Mutating an antibody Fv against a TACK-group cytoplasmic protein

The starting design is an antibody Fv that sits across a helix, several strands and the adjoining loops of its target, a cytoplasmic protein from the TACK group of archaea. Everything said here about structure and binding comes from computational prediction, not measurement.

Target sequence: MVEHILKVAPKSAKVVFENEKIRVIEVVMRKGQKLAMHSHMPNLAYGITSSKFRSTSPDGKSGVVKMKQGETSWSDGSSHSVENLGGLSRLLSIELKG

Starting design: VH: QVQLKQSGPGLVAPSQSLSITCTVSGFKLTYYAVSWVRQPPGKGLEWLGVILSDGMTFYNSALKSRLTISKDNSKSQVFLKMNSLQSEDTARYYCASHKSYYSPPEYWGQGTSVTVSA VL: DVLMTQSPLSLPVSLGDQASISCRSSQSLDQFLSSTYLEWYLQKPGQSPKLLIYKVSNLFSGVPNRFSGSGSGTDFTLKISRVEAEDLGVYYCFQSDYYQSTFGGGTKLEIK

The two are predicted to dock like this:
């Protein structure tokens, strides 16, 4: 099965806060960086920077995803590979427990 | 408050398996990670691996093929299993908790002395 | 893997001396905005390691302020302003900036 981003990309994702209710992961991608196919748990994303990615799902469908600095976005969980099309990208992924 | 208590064998024959249990109190394993570290006699500390709050594991790459870390959250127990032990695996084996966000291993068990007789 | 190299391997001192221990990483420990995960431990004979400093420069609870940590990137330093007998033992740096965490080889602080 598709492994979690922490397992697939440990140089680009790190737990920066955790308690009984949430786990917060900082994700960092440099210009042009690619991350192999990985999964996310249900999470709220928060853009520390603006970001522009090419996201490719397991079935091979691709699309461009943009996130503005300060923007929040909810995901029920997904799997994808990504390529950073912009400059340095930083975001938080706030996973909900339970 | 936070305590980690270890149990397991002291003497292991070559090619056999090691199993150590670390029983934690003062926090829940569903909140925080636990690491394993070993120290051969007269030598330095060697990180073995970690099990995260959600059960995800990371291992020392040189030992990954022989290591399994698992846990039972309801019993507050973390398990280290290492297969195919050789004399160079003689060491004191520690578990240590990552209690609090951003924290490194901060509270350590007493260690389990393991001797692999040649 | 990130290699952590400590120097010196042995540091003989007199009580009351200042002491300085160096730790260098083979890769920069600046991947994440939130913090650099570089720690220092002291292990006294017959004891489990004890955390002294976390995230480069933060004293762990109960650690005397004669200890200080500094550094960034690949170069990190632990300093003791006035060595006391209870400070003797082996010091280890530790990185967890990468999940395959690593210890330095250790520095033995001992009496001349």
């Amino acid at each position: 099965m598709v492994e979690h981003i922490l397992k697939v990309a440990p140089k680009s994702a790190k737990v920066v806060f955790e308690n009984e209710k949430i786990r917060v992961i900082e994700v960092v991608m440099r210009k042009g960086q690619k991350l192999a196919m990985h999964s996310h748990m249900p999470n709220l994303a928060y853009g520390i920077t603006s970001s522009k990615f090419r996201s490719t799902s397991p079935d091979g469908k691709s699309g461009v995803v943009k996130m503005k600095q300060g923007e929040t976005s909810w995901s029920d969980g997904s799997s994808h590979s990504v390529e950073n099309l912009g400059g340095l990208s930083r975001l938080l992924s706030i996973e909900l427990k339970g | 408050q936070v305590q980690l208590k270890q149990s397991g064998p002291g003497l292991v024959a070559p090619s056999q398996s090691l199993s150590i249990t670390c029983t934690v109190s003062g926090f829940k394993l569903t909140y925080y990670a636990v690491s394993w570290v070993r120290q051969p006699p007269g030598k330095g500390l060697e990180w073995l691996g970690v099990i995260l709050s959600d059960g995800m594991t990371f291992y020392n790459s040189a030992l990954k093929s022989r290591l399994t870390i698992s846990k039972d959250n309801s019993k507050s127990q973390v398990f280290l299993k290492m297969n195919s032990l050789q004399s160079e695996d003689t060491a004191r084996y520690y578990c240590a908790s990552h209690k609090s966000y951003y924290s490194p291993p901060e509270y350590w068990g007493q260690g389990t002395s393991v001797t692999v007789s040649a | 893997d990130v290699l952590m190299t400590q120097s010196p391997l042995s540091l003989p001192v007199s009580l009351g001396d200042q002491a300085s221990i160096s730790c260098r990483s083979s890769q920069s420990l600046d991947q994440f905005l939130s913090s650099t995960y570089l720690e220092w431990y002291l292990q006294k004979p017959g004891q489990s390691p004890k955390l002294l400093i976390y995230k480069v420069s933060n004293l762990f609870s109960g650690v005397p302020n004669r200890f200080s940590g500094s550094g960034s990137g690949t170069d990190f330093t632990l300093k003791i302003s006035r060595v006391e007998a209870e400070d003797l033992g082996v010091y280890y740096c530790f990185q967890s900036d990468y999940y395959q965490s690593t210890f330095g080889g250790g520095t033995k602080l001992e009496i001349k």

Residues are numbered sequentially along each chain. The heavy chain covers the target's helix at L6 and K7 with CDR-H2 and meets the stretch from V16 to E20 with all three CDRs. The light chain lays CDR-L1 over target K14, E26 and R90, with CDR-L3 beside P10 and K11. Each variant is compared with the parent sequence, the best design so far.

1. This variant combines heavy-chain M56L and F58L with light-chain Y98E. In the parent, M56 and F58 lie against target L6 and K7, M56 also reaches H4, and Y98 rests on target K11. The predicted effect on binding is strongly unfavorable. No reliable pose emerges, so new contacts cannot be read. Losing two aromatic rings may leave too little packing surface.

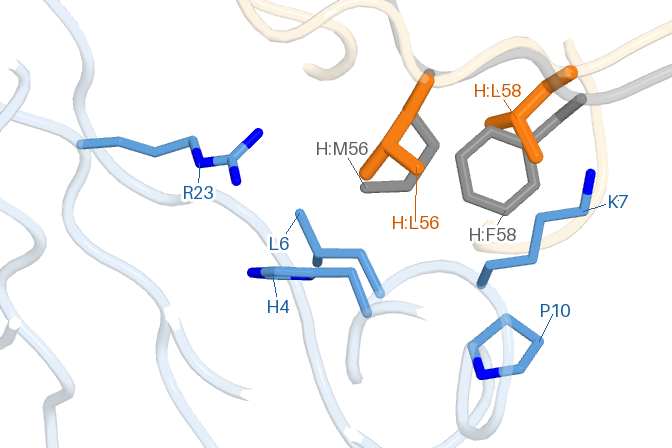
Heavy-chain M56L and F58L near target H4, L6 and K7, with old side chains gray, new ones orange and target residues blue. Here and below, any dashes link polar atoms that lie close in one sampled model; the discussion ignores those that don't recur across predictions.

2. Heavy-chain S53G comes with light-chain L33F and S34G. S53 hydrogen-bonds to target E18, the backbones of L33 and S34 bond to target E26, and L33 leans on target R90. In summary, predicted binding moves sharply downward. The placement is uncertain, but glycine removes both serine hydroxyls, including another bond from S34 to E26, and may loosen the loops.

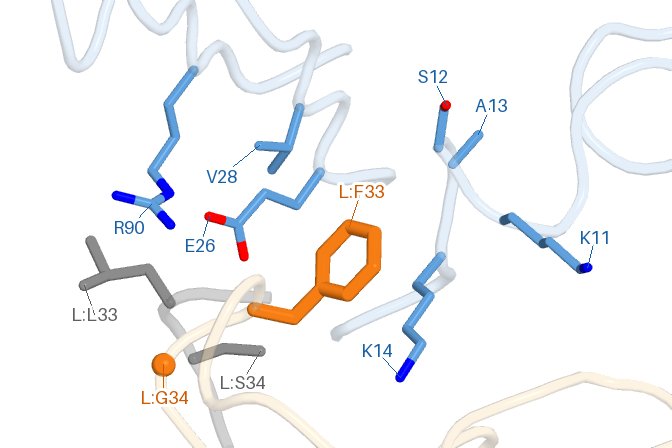
Light-chain L33F and S34G beside target K14, E26 and R90.

3. The mutations are heavy-chain T30S and F58L and light-chain Y37P. T30 grazes target K97, F58 covers the target helix, and Y37 lies along target K14. With these installed, the Fv is expected to prove a far inferior binder. It finds no dependable position. Proline could distort CDR-L1, and the F58 ring is again missing.

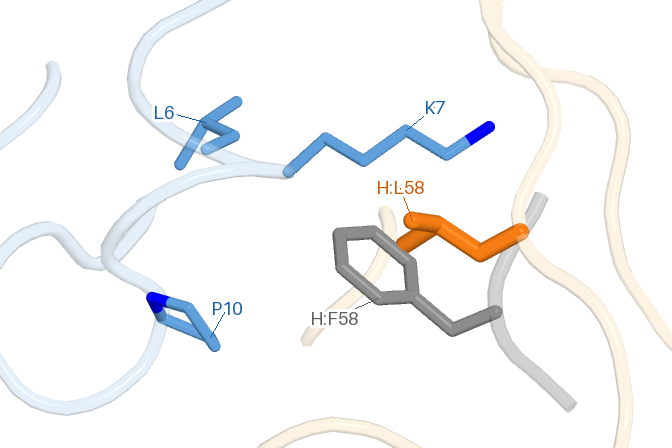
Heavy-chain F58L with target L6, K7 and P10.

4. Heavy-chain L52R and D54Y accompany light-chain D97E. L52 brushes target L6 and R23, D54 forms a salt bridge with R23, and D97 just reaches target K14. Binding-wise, the variant is modelled as severely impaired. Its pose is unresolved. Removing the acid while adding an arginine nearby plausibly turns attraction to R23 into repulsion.

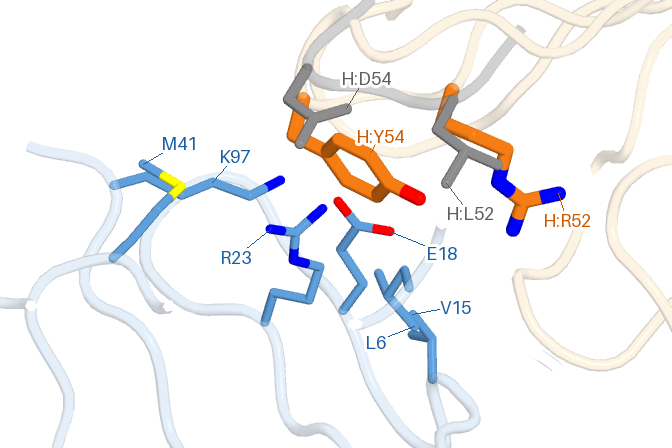
Heavy-chain D54Y and L52R around target L6, E18 and R23.

5. Heavy-chain L52Y is paired with light-chain F32L. L52 has only marginal contact, whereas F32 spreads over target S12, A13, K14, E26 and V28. Should both be made, recognition is predicted to deteriorate greatly. No trustworthy complex results. Leucine may cover less of that broad patch, or tyrosine may crowd position 52.

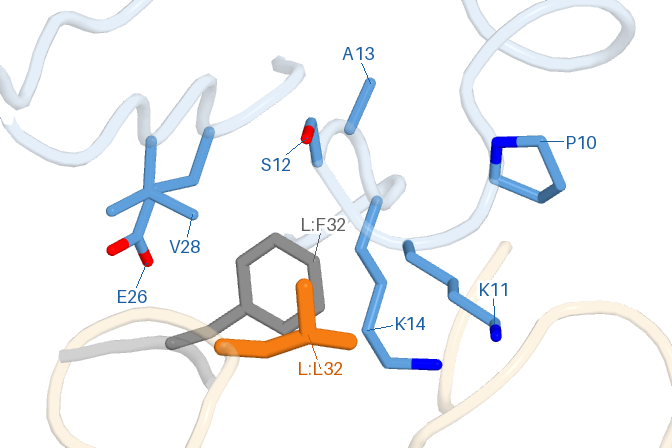
Light-chain F32L, overlaid on the parent's pose, near target S12, A13, K14, E26 and V28.

6. Heavy-chain D54W and light-chain Y98W replace the partners of target R23 and K11, respectively. The computed ranking places this variant far below the parent sequence. The model cannot settle on a pose. Tryptophan cannot keep the salt bridge, and its bulk may fit poorly at either site.

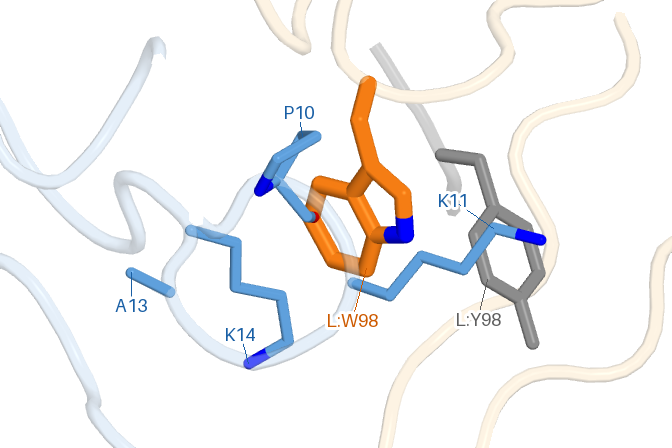
Light-chain Y98W beside target P10, K11, A13 and K14.

7. Heavy-chain M56L and F58L, at the two side chains covering target L6 and K7, now appear by themselves. Their predicted effect on binding is strongly unfavorable, again without a reliable pose. Light-chain Y98E is therefore not needed to explain variant 1, though the two leucines remain unseparated.

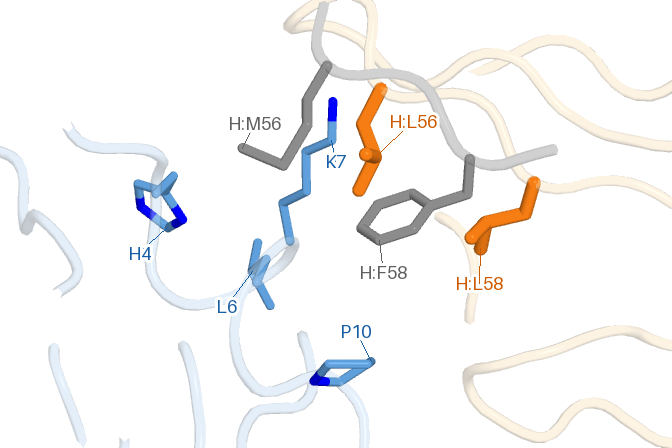
Heavy-chain M56L and F58L facing target H4, L6, K7 and P10.

8. Light-chain F32I and Y98Q replace the ring over the target's S12 to K14 stretch and the ring on K11. The direction of computed binding is steeply downward. With the pose in doubt, we can only infer that branched isoleucine and flexible glutamine substitute poorly for flat surfaces.

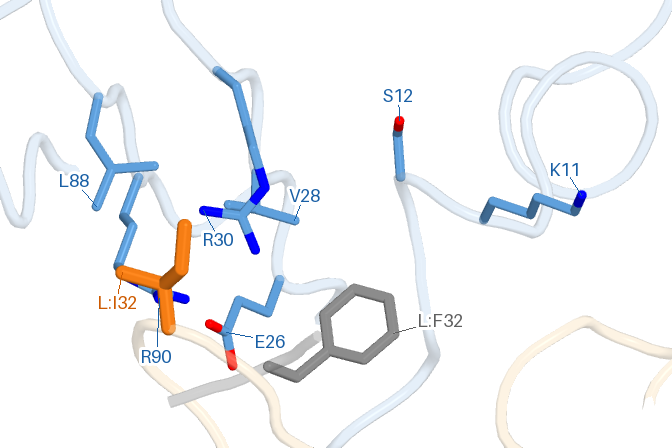
Light-chain F32I, superimposed on the parent's pose, near target K11, S12, E26 and V28.

9. Heavy-chain Y31F joins light-chain S34K and S96A. Y31 packs against and hydrogen-bonds to target E20, S34 touches target V16 and bonds to E26, and the S96 backbone bonds to target K14. So mutated, the Fv is expected to be an inferior binder. No convincing pose appears. Lost hydroxyls may matter, and lysine may be too long for the space beside E26 despite its complementary charge.

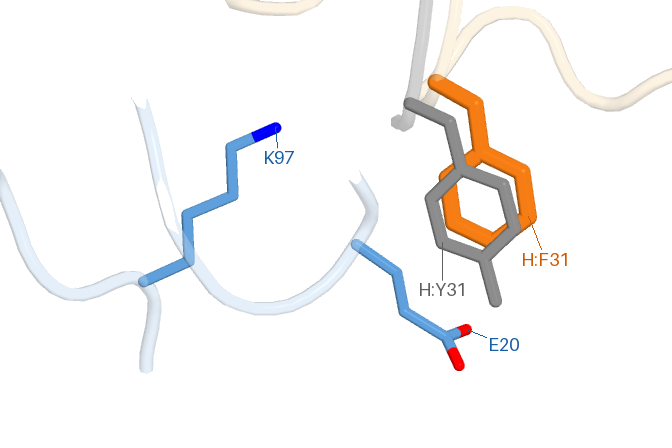
Heavy-chain Y31F with target E20 and K97.

10. Heavy-chain Y31R and light-chain F32H alter the residue on target E20 and the ring spanning S12 to K14. For binding, this variant is predicted to be badly impaired. Its placement is unreliable, so an arginine pairing with E20 cannot be confirmed. Histidine may be too small and polar to replace phenylalanine.

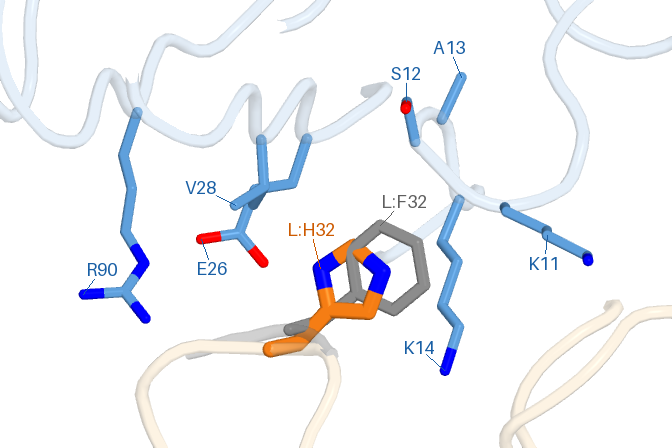
Light-chain F32H among target S12, A13, K14, E26 and V28.

11. Heavy-chain Y101D and Y102E change the CDR-H3 tyrosines resting on target F17 and V16, respectively. If both are made, modelled recognition deteriorates greatly. No firm pose is found. Two acids probably suit this hydrophobic stretch poorly, especially with target E18 nearby.

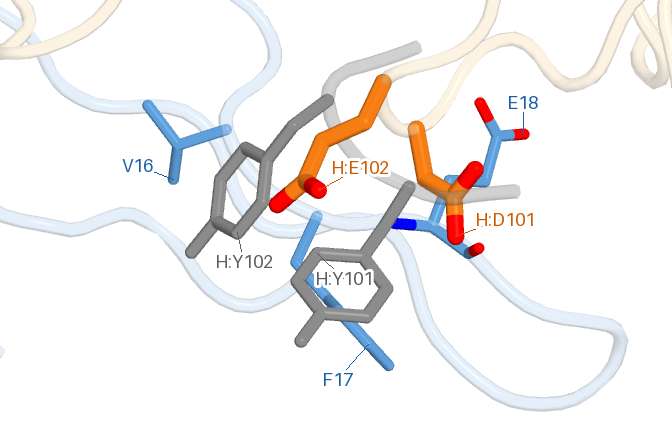
Heavy-chain Y101D and Y102E opposite target V16, F17 and E18.

12. Heavy-chain S103N is combined with light-chain Q31L. S103 has no lasting target contact, and Q31 makes a backbone hydrogen bond to target R90. Prediction ranks this variant above the parent sequence, and both mutations carry forward. N103 bonds to the target V15 backbone, while L31 packs against target K11 and bonds through its backbone to R30. Light-chain D30 also gains a backbone bond to R30, F32 trades target V28 for K11, L33 reaches target L88, and S34 leaves V16. Asparagine's longer reach and leucine's fit against the lysine's hydrocarbon stem may both contribute.

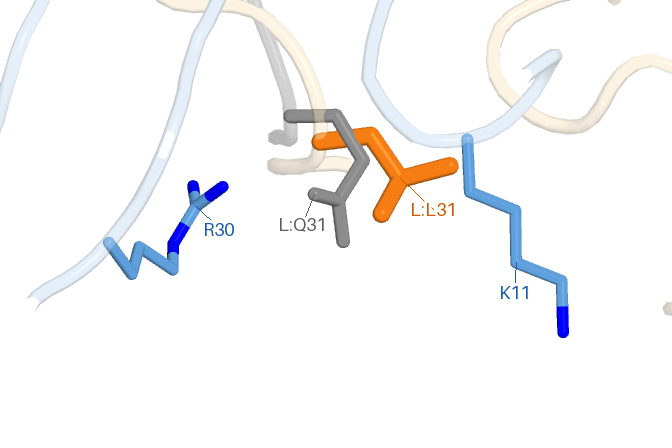
Light-chain Q31L beside target K11 and R30.

13. Heavy-chain Y31S comes with light-chain S34T and Y37R. In the new parent, Y31 lies on target E20 and makes a backbone bond to K97, S34 bonds to target E26, and Y37 rests on target K14. The predicted effect on binding is unfavorable. S31 keeps both contacts, R37 bonds to the target V15 backbone, and light-chain D97 gains a salt bridge to K14. However, T34 loses the E26 bonds, and light-chain D30 and L31 let go of R30, with L31 also leaving K11. A displaced CDR-L1 probably outweighs the gains.

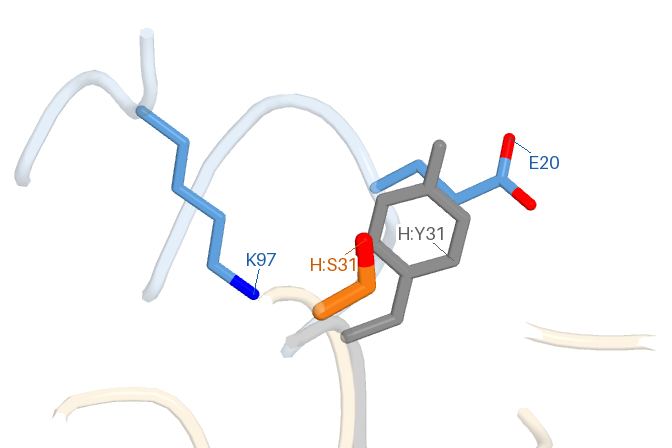
Heavy-chain Y31S next to target E20 and K97.

14. Heavy-chain N103S accompanies light-chain L31E and F32Y. N103 bonds to target V15, L31 holds target K11 and R30, and F32 covers K11 through K14 and E26. In sum, computed binding goes downward. S103 makes no lasting contact, and E31 and Y32 only skim the target. Light-chain D30 and L33 lose their backbone bonds to R30 and E26, although L33 gains target K14 and light-chain Y99 gains L6 and V15. CDR-L1 appears to need nonpolar packing more than an added charge or hydroxyl.

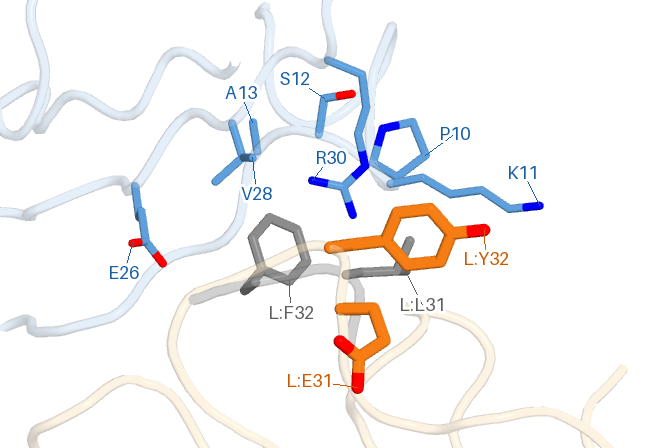
Light-chain F32Y and L31E near target K11, S12, E26 and R30.

15. Heavy-chain M56L and Y102A join light-chain Y98D. M56 lies against target H4, L6 and K7, while neither tyrosine has a steady contact in this parent. With these installed, the Fv is predicted to be a superior binder, and all three are kept. L56 preserves methionine's contacts, A102 packs against target V16, and D98 forms a salt bridge with target K11. Heavy-chain F58 gains target P10 and Y31 gains N19, while heavy-chain Y31, Y32 and Y101 lose K97, N19 and F17, respectively. The charge pair and a closer fit at V16 are plausible causes, though neither is isolated. Tolerance of M56L here casts suspicion on F58L in variants 1 and 7, albeit in a different background.

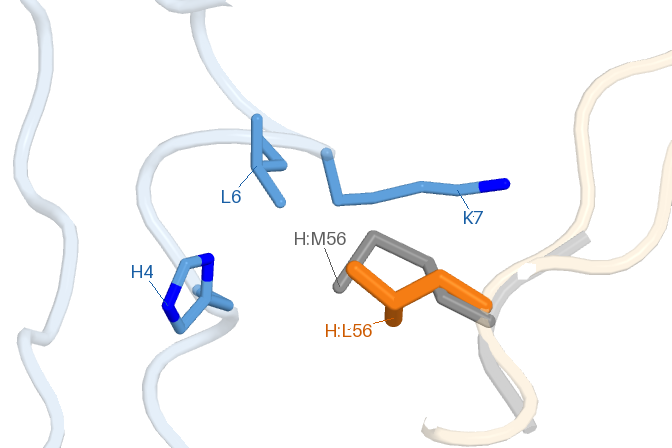
Heavy-chain M56L against target H4, L6 and K7.

Variant 15 is the best design overall, with a confidently modelled interface and predicted binding far better than at the start. It carries heavy-chain M56L, Y102A and S103N and light-chain Q31L and Y98D, although the N103 bond to V15 is no longer evident.

Final design: VH: QVQLKQSGPGLVAPSQSLSITCTVSGFKLTYYAVSWVRQPPGKGLEWLGVILSDGLTFYNSALKSRLTISKDNSKSQVFLKMNSLQSEDTARYYCASHKSYANPPEYWGQGTSVTVSA VL: DVLMTQSPLSLPVSLGDQASISCRSSQSLDLFLSSTYLEWYLQKPGQSPKLLIYKVSNLFSGVPNRFSGSGSGTDFTLKISRVEAEDLGVYYCFQSDDYQSTFGGGTKLEIK

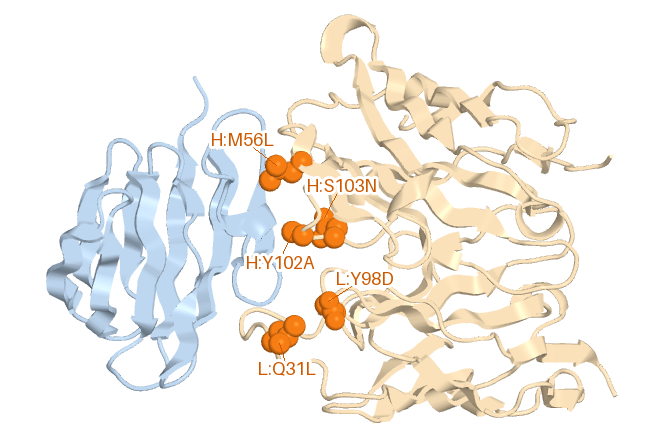
The whole final complex, with the target pale blue, the binder pale orange and side chains that differ from the start as orange spheres.

For this target, the predictions favor covering the helix with leucine at heavy-chain 56 and phenylalanine at 58, keeping heavy-chain S53 and D54 for target E18 and R23, and placing a small nonpolar side chain at heavy-chain 102 against V16. In the light chain, they favor L31 and F32 over the K11 to K14 stretch, L33 and S34 bonded to E26, Y37 on K14, and aspartate at 98 opposite K11. Since mutations always come in groups, the warnings are inferences: avoid replacing light-chain F32 or S34, shrinking heavy-chain F58, exchanging heavy-chain D54 for an aromatic, or setting acids against target V16 and F17.